Q: The target is a cupin type-2 domain-containing protein: MEQESANFQFENGIEWEDLGGGVRRQIMGYNDDIMMVKVRFETGGVGAPHTHPHSQVTYVASGIFKFTTDGETQIVRAGDGVYMKPGVLHGCECLEAGVVIDTFTPLRKDFL

The starting nanobody, numbered sequentially rather than by an antibody scheme, is: EVQLVESGGGLVQAGGSLRLSCVASGITISDDVMAWYRQPPGNERDWVATIHGEQALYADSVKGRFTVSRDNAKNTLYLQMNSLEPEDTATYYCWDNDFNIWGQGTLVTVSS

Backbone model:
Amino acid sequence: MEQESANFQFENGIEWEDLGGGVRRQIMGYNDDIMMVKVRFETGGVGAPHTHPHSQVTYVASGIFKFTTDGETQIVRAGDGVYMKPGVLHGCECLEAGVVIDTFTPLRKDFL
Amino acid sequence: EVQLVESGGGLVQAGGSLRLSCVASGITISDDVMAWYRQPPGNERDWVATIHGEQALYADSVKGRFTVSRDNAKNTLYLQMNSLEPEDTATYYCWDNDFNIWGQGTLVTVSS
């Protein structure tokens, strides 16, 4: 079955999904080939280390994060990008409350 | 059919040690990304430690005190917990990233 979102995603009309530990998510658009999500972190929130088969790019919209991917750790902040290759172990720690934008190909069916 | 079963929890005095086990059945965990989480009474589930191959990552609150390890011959994940503090009181859960399955949990109570 083909999955597809509406054309427009308006922040104020979408509930935040509470992921626990100071982390919340909104799905910001998708079809079978691609998904974008917005993830909001409180200071100290943790994106727990994990893997998935999806390619992922992450843009830091605000805040400061310590990202680990493929064994490399860097501090990233608003304007910076992070690439997670398929299957790579990655995670992050929010050092200053902020928002990241994650885009996956193919879609994260597990978020639906 | 596919299960993770944690054991080894119990009551321990502050400063003590416990070793938790997570036995997998119906799957082989040797190459999986595996993690420990904990849920303190009345709180959300928090990430504790993740292992993949020889790589281990730890939450700051447990670094230097907890060690995650794996015995592939026994299909078992371990968490060695040393220098336990009352704040470590929680139900501890084992998680397999690759199958996205959780154990039922084992309770650790640390008394002062």
């Amino acid at each position: 079955m083909e999955q597809e979102s509406a054309n427009f995603q308006f922040e104020n009309g979408i509930e935040w999904e509470d992921l626990g530990g100071g982390v919340r998510r909104q799905i910001m658009g998708y079809n079978d080939d691609i998904m974008m999500v917005k993830v909001r972190f409180e200071t100290g929130g943790v994106g727990a280390p994990h893997t998935h088969p999806h390619s992922q790019v992450t843009y830091v919209a605000s805040g400061i994060f310590k990202f680990t991917t493929d064994g490399e750790t860097q501090i990233v902040r608003a304007g910076d990008g992070v690439y997670m290759k398929p299957g790579v172990l990655h995670g992050c720690e929010c050092l200053e409350a902020g928002v990241v934008i994650d885009t996956f190909t193919p879609l994260r069916k597990d978020f639906l | 059919e596919v299960q993770l079963v944690e054991s080894g929890g119990g009551l321990v005095q502050a400063g003590g040690s416990l070793r938790l086990s997570c036995v997998a059945s119906g799957i082989t965990i040797s190459d999986d990304v595996m993690a420990w989480y904990r849920q303190p009474p009345g709180n959300e589930r928090d990430w504790v430690a993740t292992i993949h191959g020889e790589q281990a990552l730890y939450a700051d609150s447990v670094k230097g005190r907890f060690t995650v390890s794996r015995d592939n011959a026994k299909n078992t994940l371990y968490l060695q917990m040393n220098s336990l503090e009352p704040e470590d009181t929680a139900t501890y859960y084992c998680w397999d990233n690759d199958f996205n399955i959780w154990g039922q949990g084992t309770l650790v109570t640390v008394s002062s």

A: All structures and binding effects here are computed predictions, not measurements.

Q: The first mutant is V33Y/N97P. Binder Val33 in CDR1 rests against target Thr51 and Leu89. Asn97 in CDR3 contacts target His50 and Thr51, hydrogen-bonding to the latter's backbone and side chain. What happens?

A: Computed binding goes down sharply, and no reliable pose emerges. Proline cannot reproduce those hydrogen bonds and tyrosine may be too bulky, so either change could be responsible.

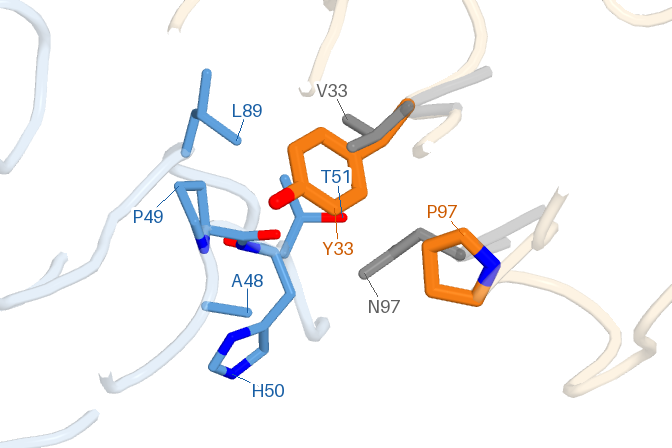
V33Y/N97P overlaid on the earlier pose near target Ala48, Pro49, His50, Thr51 and Leu89, with old side chains gray, new ones orange and target residues blue. These views use one predicted model apiece and draw its polar contacts as dashes; the discussion ignores those that don't recur across predictions.

Q: What about N97L alone, replacing the hydrogen-bond partner of target Thr51?

A: It is strongly disfavored by the calculation, and the binder's placement is uncertain. Leucine is near asparagine in size but nonpolar, which suggests the hydrogen bonds matter.

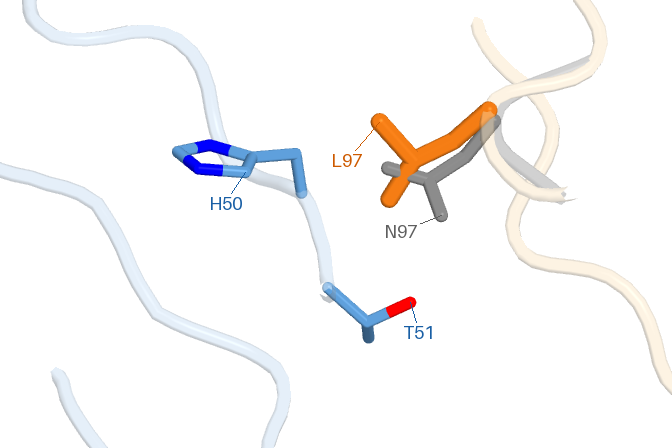
N97L overlaid on the earlier pose, beside target His50 and Thr51.

Q: Binder His52 in CDR2 only grazes target Leu89. What does H52N do?

A: Predicted binding is essentially unchanged, so the starting design remains the running best. Asn52 sits against Leu89, while binder Val33 loses its contacts with target Thr51 and Leu89. The gain and loss may cancel.

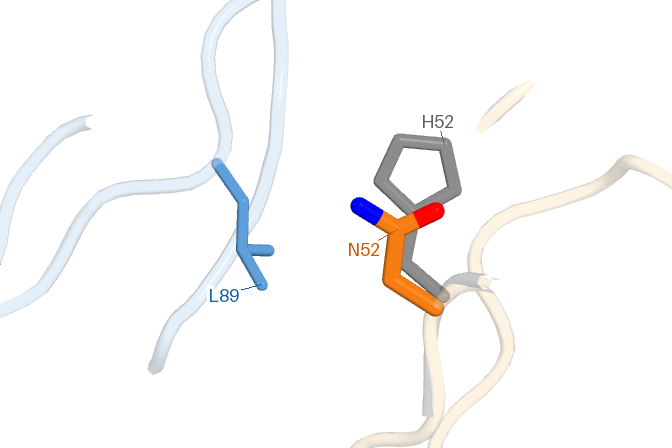
H52N beside target Leu89.

Q: Binder Trp95 in CDR3 lies against target His50. How does W95S fare?

A: It is predicted to weaken binding, with no dependable pose. Serine is probably too small to cover the histidine as tryptophan's broad ring can.

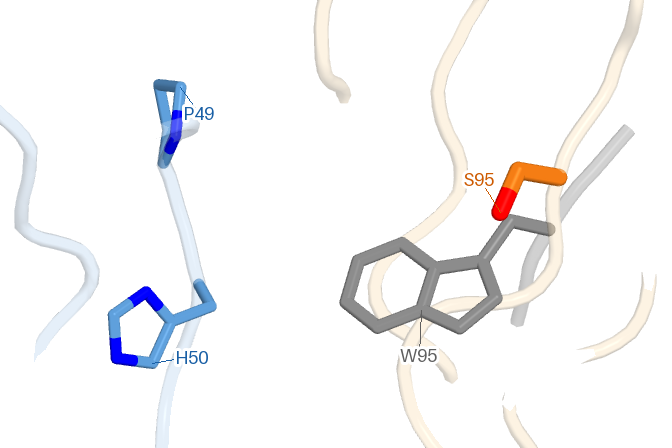
W95S near target Pro49 and His50.

Q: V33M/Q55N alters binder Val33, on target Thr51 and Leu89, and Gln55 in CDR2, which brushes target Gly71 and Leu89. What is the result?

A: Predicted binding is much weaker, and the new contacts cannot be assigned. The longer methionine may crowd the space valine occupies, though the shortened side chain at 55 could contribute.

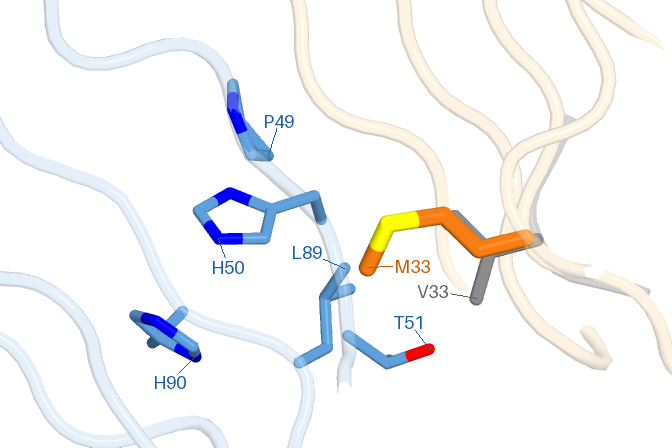
V33M overlaid on the earlier pose, near target Pro49, His50, Thr51, Leu89 and His90.

Q: And V33I alone, at that same contact with target Thr51 and Leu89?

A: Computed binding goes down steeply, leaving no trustworthy pose. Isoleucine keeps valine's branching and hydrophobicity and adds just one carbon, so the space here appears very tight.

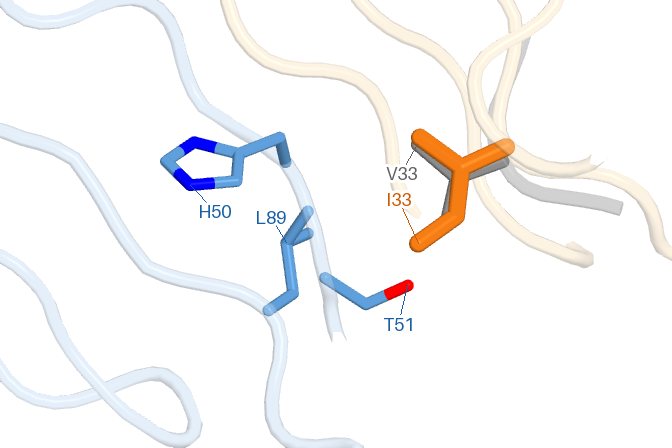
V33I beside target His50, Thr51 and Leu89.

Q: How about V33K/Q55A, replacing the valine on target Thr51 and Leu89 and the glutamine that skims target Gly71 and Leu89?

A: The pair is heavily disfavored by the calculation, and its position is unresolved. Lysine would bring length and charge to a snug, partly nonpolar spot, but its effect cannot be separated from alanine's.

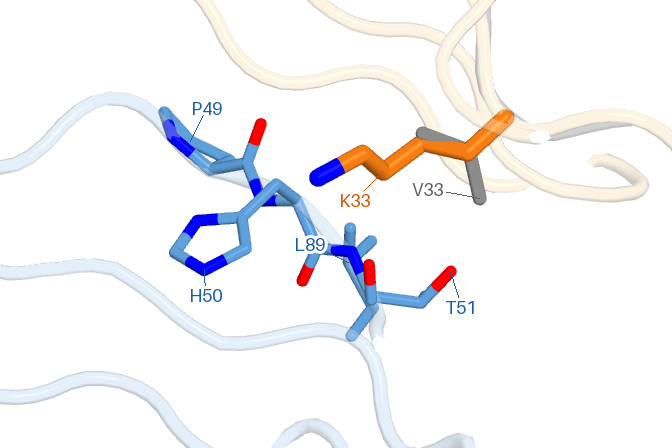
V33K overlaid on the earlier pose, near target Pro49, His50, Thr51 and Leu89.

Q: V33F/D98E changes that valine along with binder Asp98 in CDR3, which lightly touches target Thr51. What follows?

A: It is predicted to weaken binding greatly, without a reliable pose. An oversized ring at 33 would fit the earlier pattern, although the longer acid at 98 may also cost something.

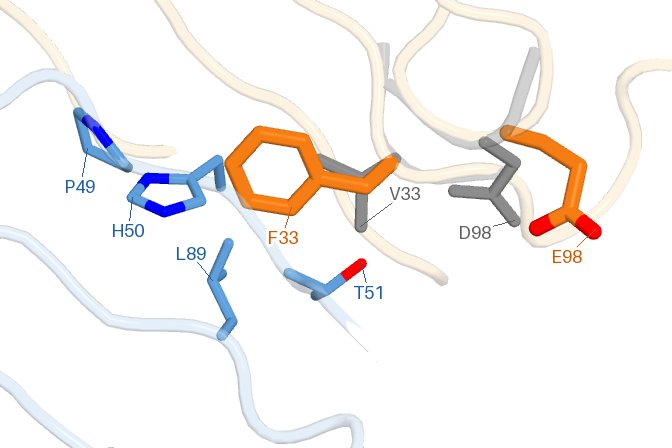
V33F/D98E overlaid on the earlier pose, near target Pro49, His50, Thr51 and Leu89.

Q: What of V33L/Q55Y, where the valine contacts target Thr51 and Leu89 and the glutamine just reaches Gly71 and Leu89?

A: Predicted binding is far weaker, and the arrangement is uncertain. Tyrosine may share the blame, but every larger residue tried at binder position 33 accompanies a large loss, pointing to a size limit.

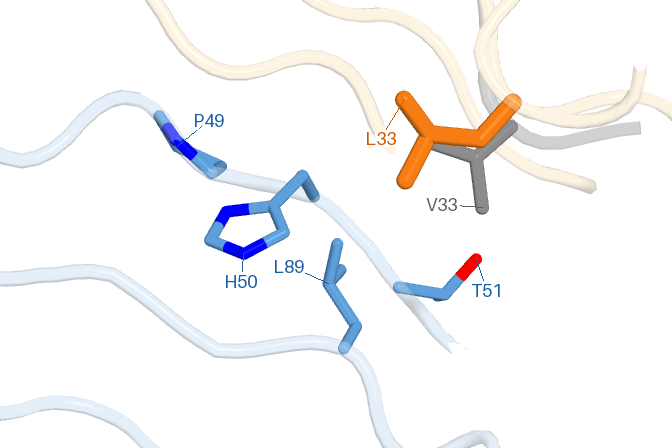
V33L near target Pro49, His50, Thr51 and Leu89.

Q: In CDR2, binder Thr50 sits on target Pro49, and His52 has slight contact with target Leu89. What does T50Y/H52I do?

A: Computed binding goes far down, with no credible pose to inspect. Tyrosine may not fit where the small threonine meets Pro49, though isoleucine's part is unknown.

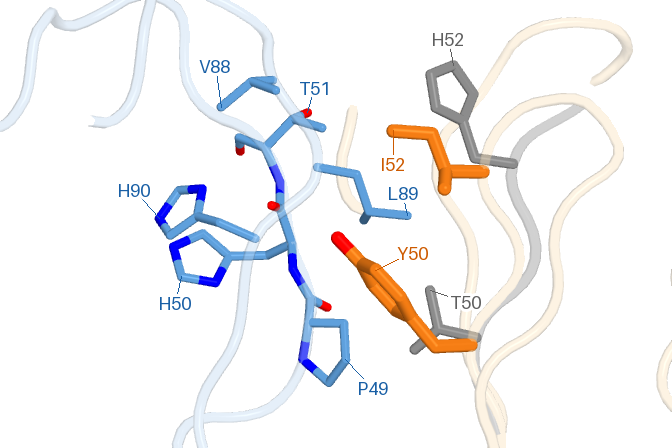
T50Y/H52I overlaid on the earlier pose, near target Pro49, His50, Thr51 and Leu89.

Q: T50F/N97R replaces the threonine on target Pro49 and the asparagine bonded to target Thr51. How does it compare?

A: This mutant is strongly disfavored by the calculation and cannot be placed with confidence. Phenylalanine could crowd Pro49, and arginine could be too long to keep the hydrogen bonds.

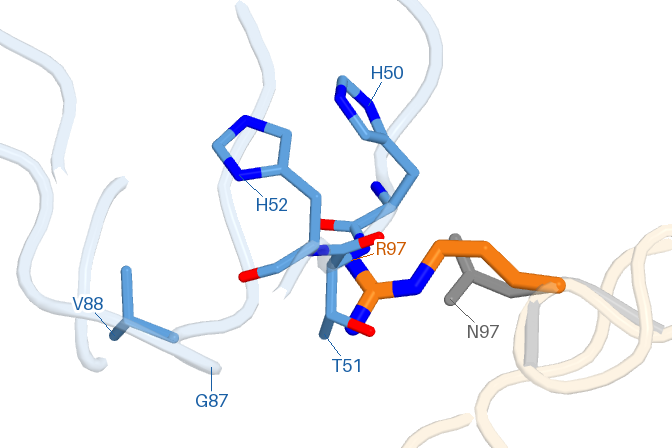
N97R overlaid on the earlier pose, near target His50, Thr51, His52, Gly87 and Val88.

Q: Binder Leu57 in CDR2 also leans on target Pro49, while Asn97 meets target His50 and Thr51. What about L57H/N97D?

A: Predicted binding is much weaker, with the contacts unresolved. Aspartate has asparagine's shape but is charged and lacks its hydrogen-bond donor, and histidine is a more polar partner for proline. Either might explain the loss.

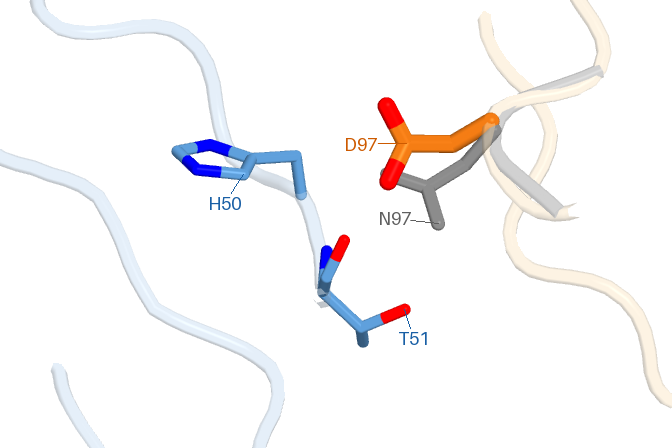
N97D overlaid on the earlier pose, beside target His50 and Thr51.

Q: H52F/N97Q swaps the histidine at the edge of target Leu89 and the asparagine on target His50 and Thr51. What happens?

A: It is predicted to strengthen binding and becomes the running best. Phe52 nestles against Thr51 and Leu89, while Gln97 touches His50 and keeps the hydrogen bonds to Thr51. Binder Val33 loses target Leu89, and binder Tyr37 loses target Ala48. The ring plausibly improves nonpolar packing while the amide preserves the polar anchor, but neither change can be credited alone.

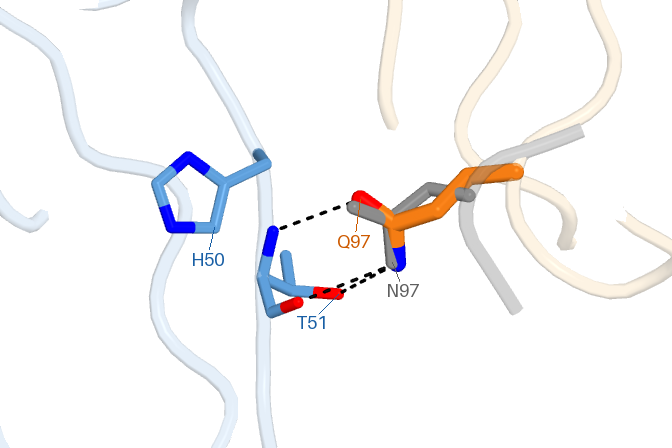
N97Q beside target His50 and Thr51.

Q: In this running best, binder Thr50 contacts target Pro49 and Leu89. What does T50S do?

A: Computed binding goes down sharply, and the pose becomes unreliable. Serine lacks only threonine's methyl group, which probably fills space against those nonpolar residues. Together with the aromatic mutants, this suggests a closely fitted site.

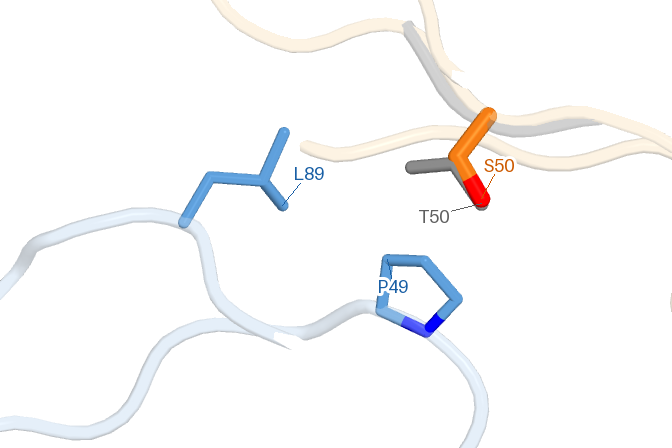
T50S overlaid on the earlier pose, beside target Pro49 and Leu89.

Q: And F52Q, replacing the ring that lies on target Thr51 and Leu89?

A: It is heavily disfavored by the calculation, with no dependable placement, so Phe52 stays. Flexible, polar glutamine probably cannot match the ring's packing. Histidine and asparagine are about equivalent in the starting design, so polarity alone may not be the problem.

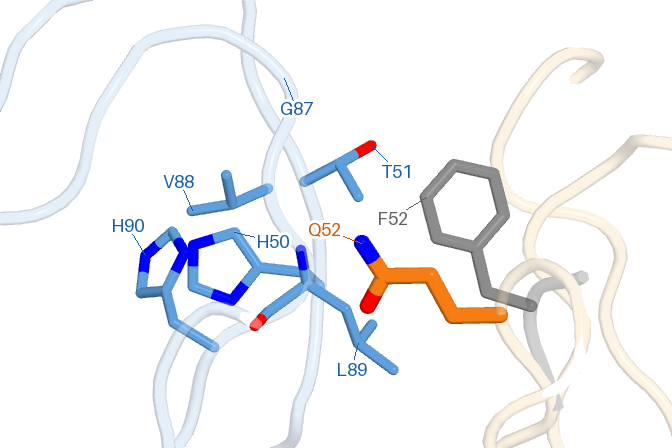
F52Q overlaid on the earlier pose, near target His50, Thr51, Val88 and Leu89.

Q: Binder Tyr58 in CDR2 has no consistent contact with the target. How does Y58E fare?

A: Predicted binding is stronger, and Y58E joins the running best. Glu58 makes no lasting contact either, so the contacts do not explain the gain.

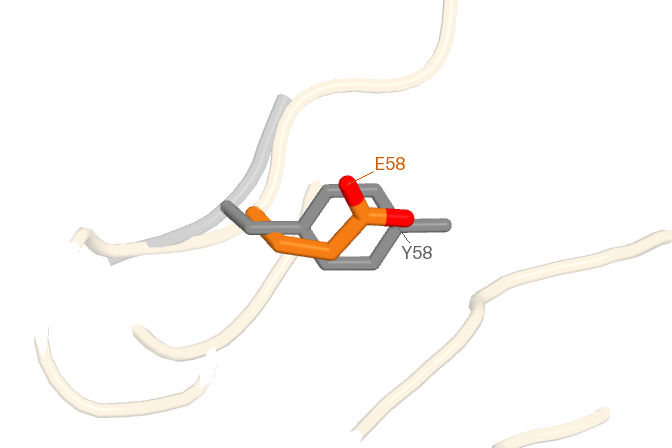
Y58E, with no target residue close enough to draw.

Q: Also in CDR2, binder Gly53 lacks a stable target contact, and Ala59 just reaches target Glu93. What about G53K/A59H?

A: The pair is favored by the calculation and is carried forward. His59 now rests against Glu93, while Lys53 finds no regular partner. Histidine's longer reach may help, but the two changes are not tested separately.

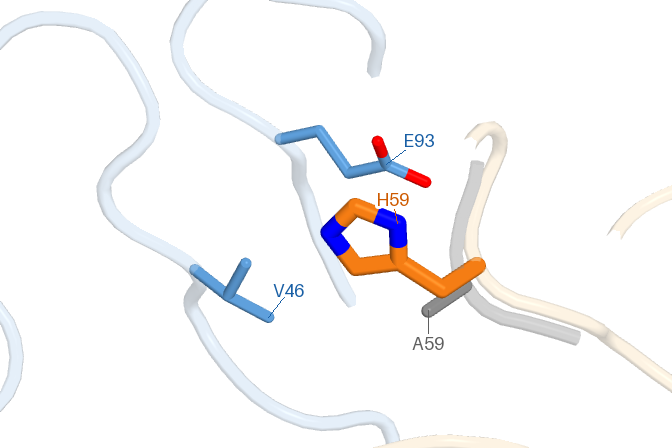
A59H near target Val46 and Glu93.

Q: Which design is best overall?

A: The one carrying H52F/G53K/Y58E/A59H/N97Q. Its predicted binding is far stronger than the starting design's, with moderate confidence in the modelled interface. Its sequence is: EVQLVESGGGLVQAGGSLRLSCVASGITISDDVMAWYRQPPGNERDWVATIFKEQALEHDSVKGRFTVSRDNAKNTLYLQMNSLEPEDTATYYCWDQDFNIWGQGTLVTVSS

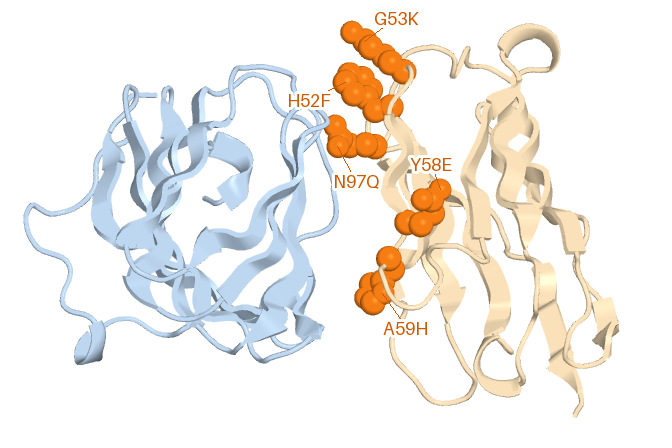
The final complex, with the target pale blue, the binder pale orange and side chains that differ from the start as orange spheres.

Q: What does this target want from a binder?

A: The predictions favor a close fit around target Pro49, His50, Thr51 and Leu89. On the binder, that means small branched residues at Val33 and Thr50, an aromatic ring at 52, and an amide at 97 to hydrogen-bond with Thr51.

Around that core, binder Trp47 covers target Val46, Ala48 and Pro49, and Leu57 gives nonpolar contact with target Pro49, Thr68 and Leu89. Binder Glu44 and Gln55 hydrogen-bond to the backbones of target Gly21 and Gly71, respectively. Binder Asp60 forms a salt bridge with target Lys66, and His59 meets target Glu93. Glu58 is favored for reasons the contacts leave open.

The predictions argue against enlarging binder Val33, trimming Thr50 or Trp95 to serine, replacing Phe52 with glutamine, or putting leucine at 97. Aromatic rings at 50 and proline or charged residues at 97 also look unfavorable, though that evidence comes only from paired changes.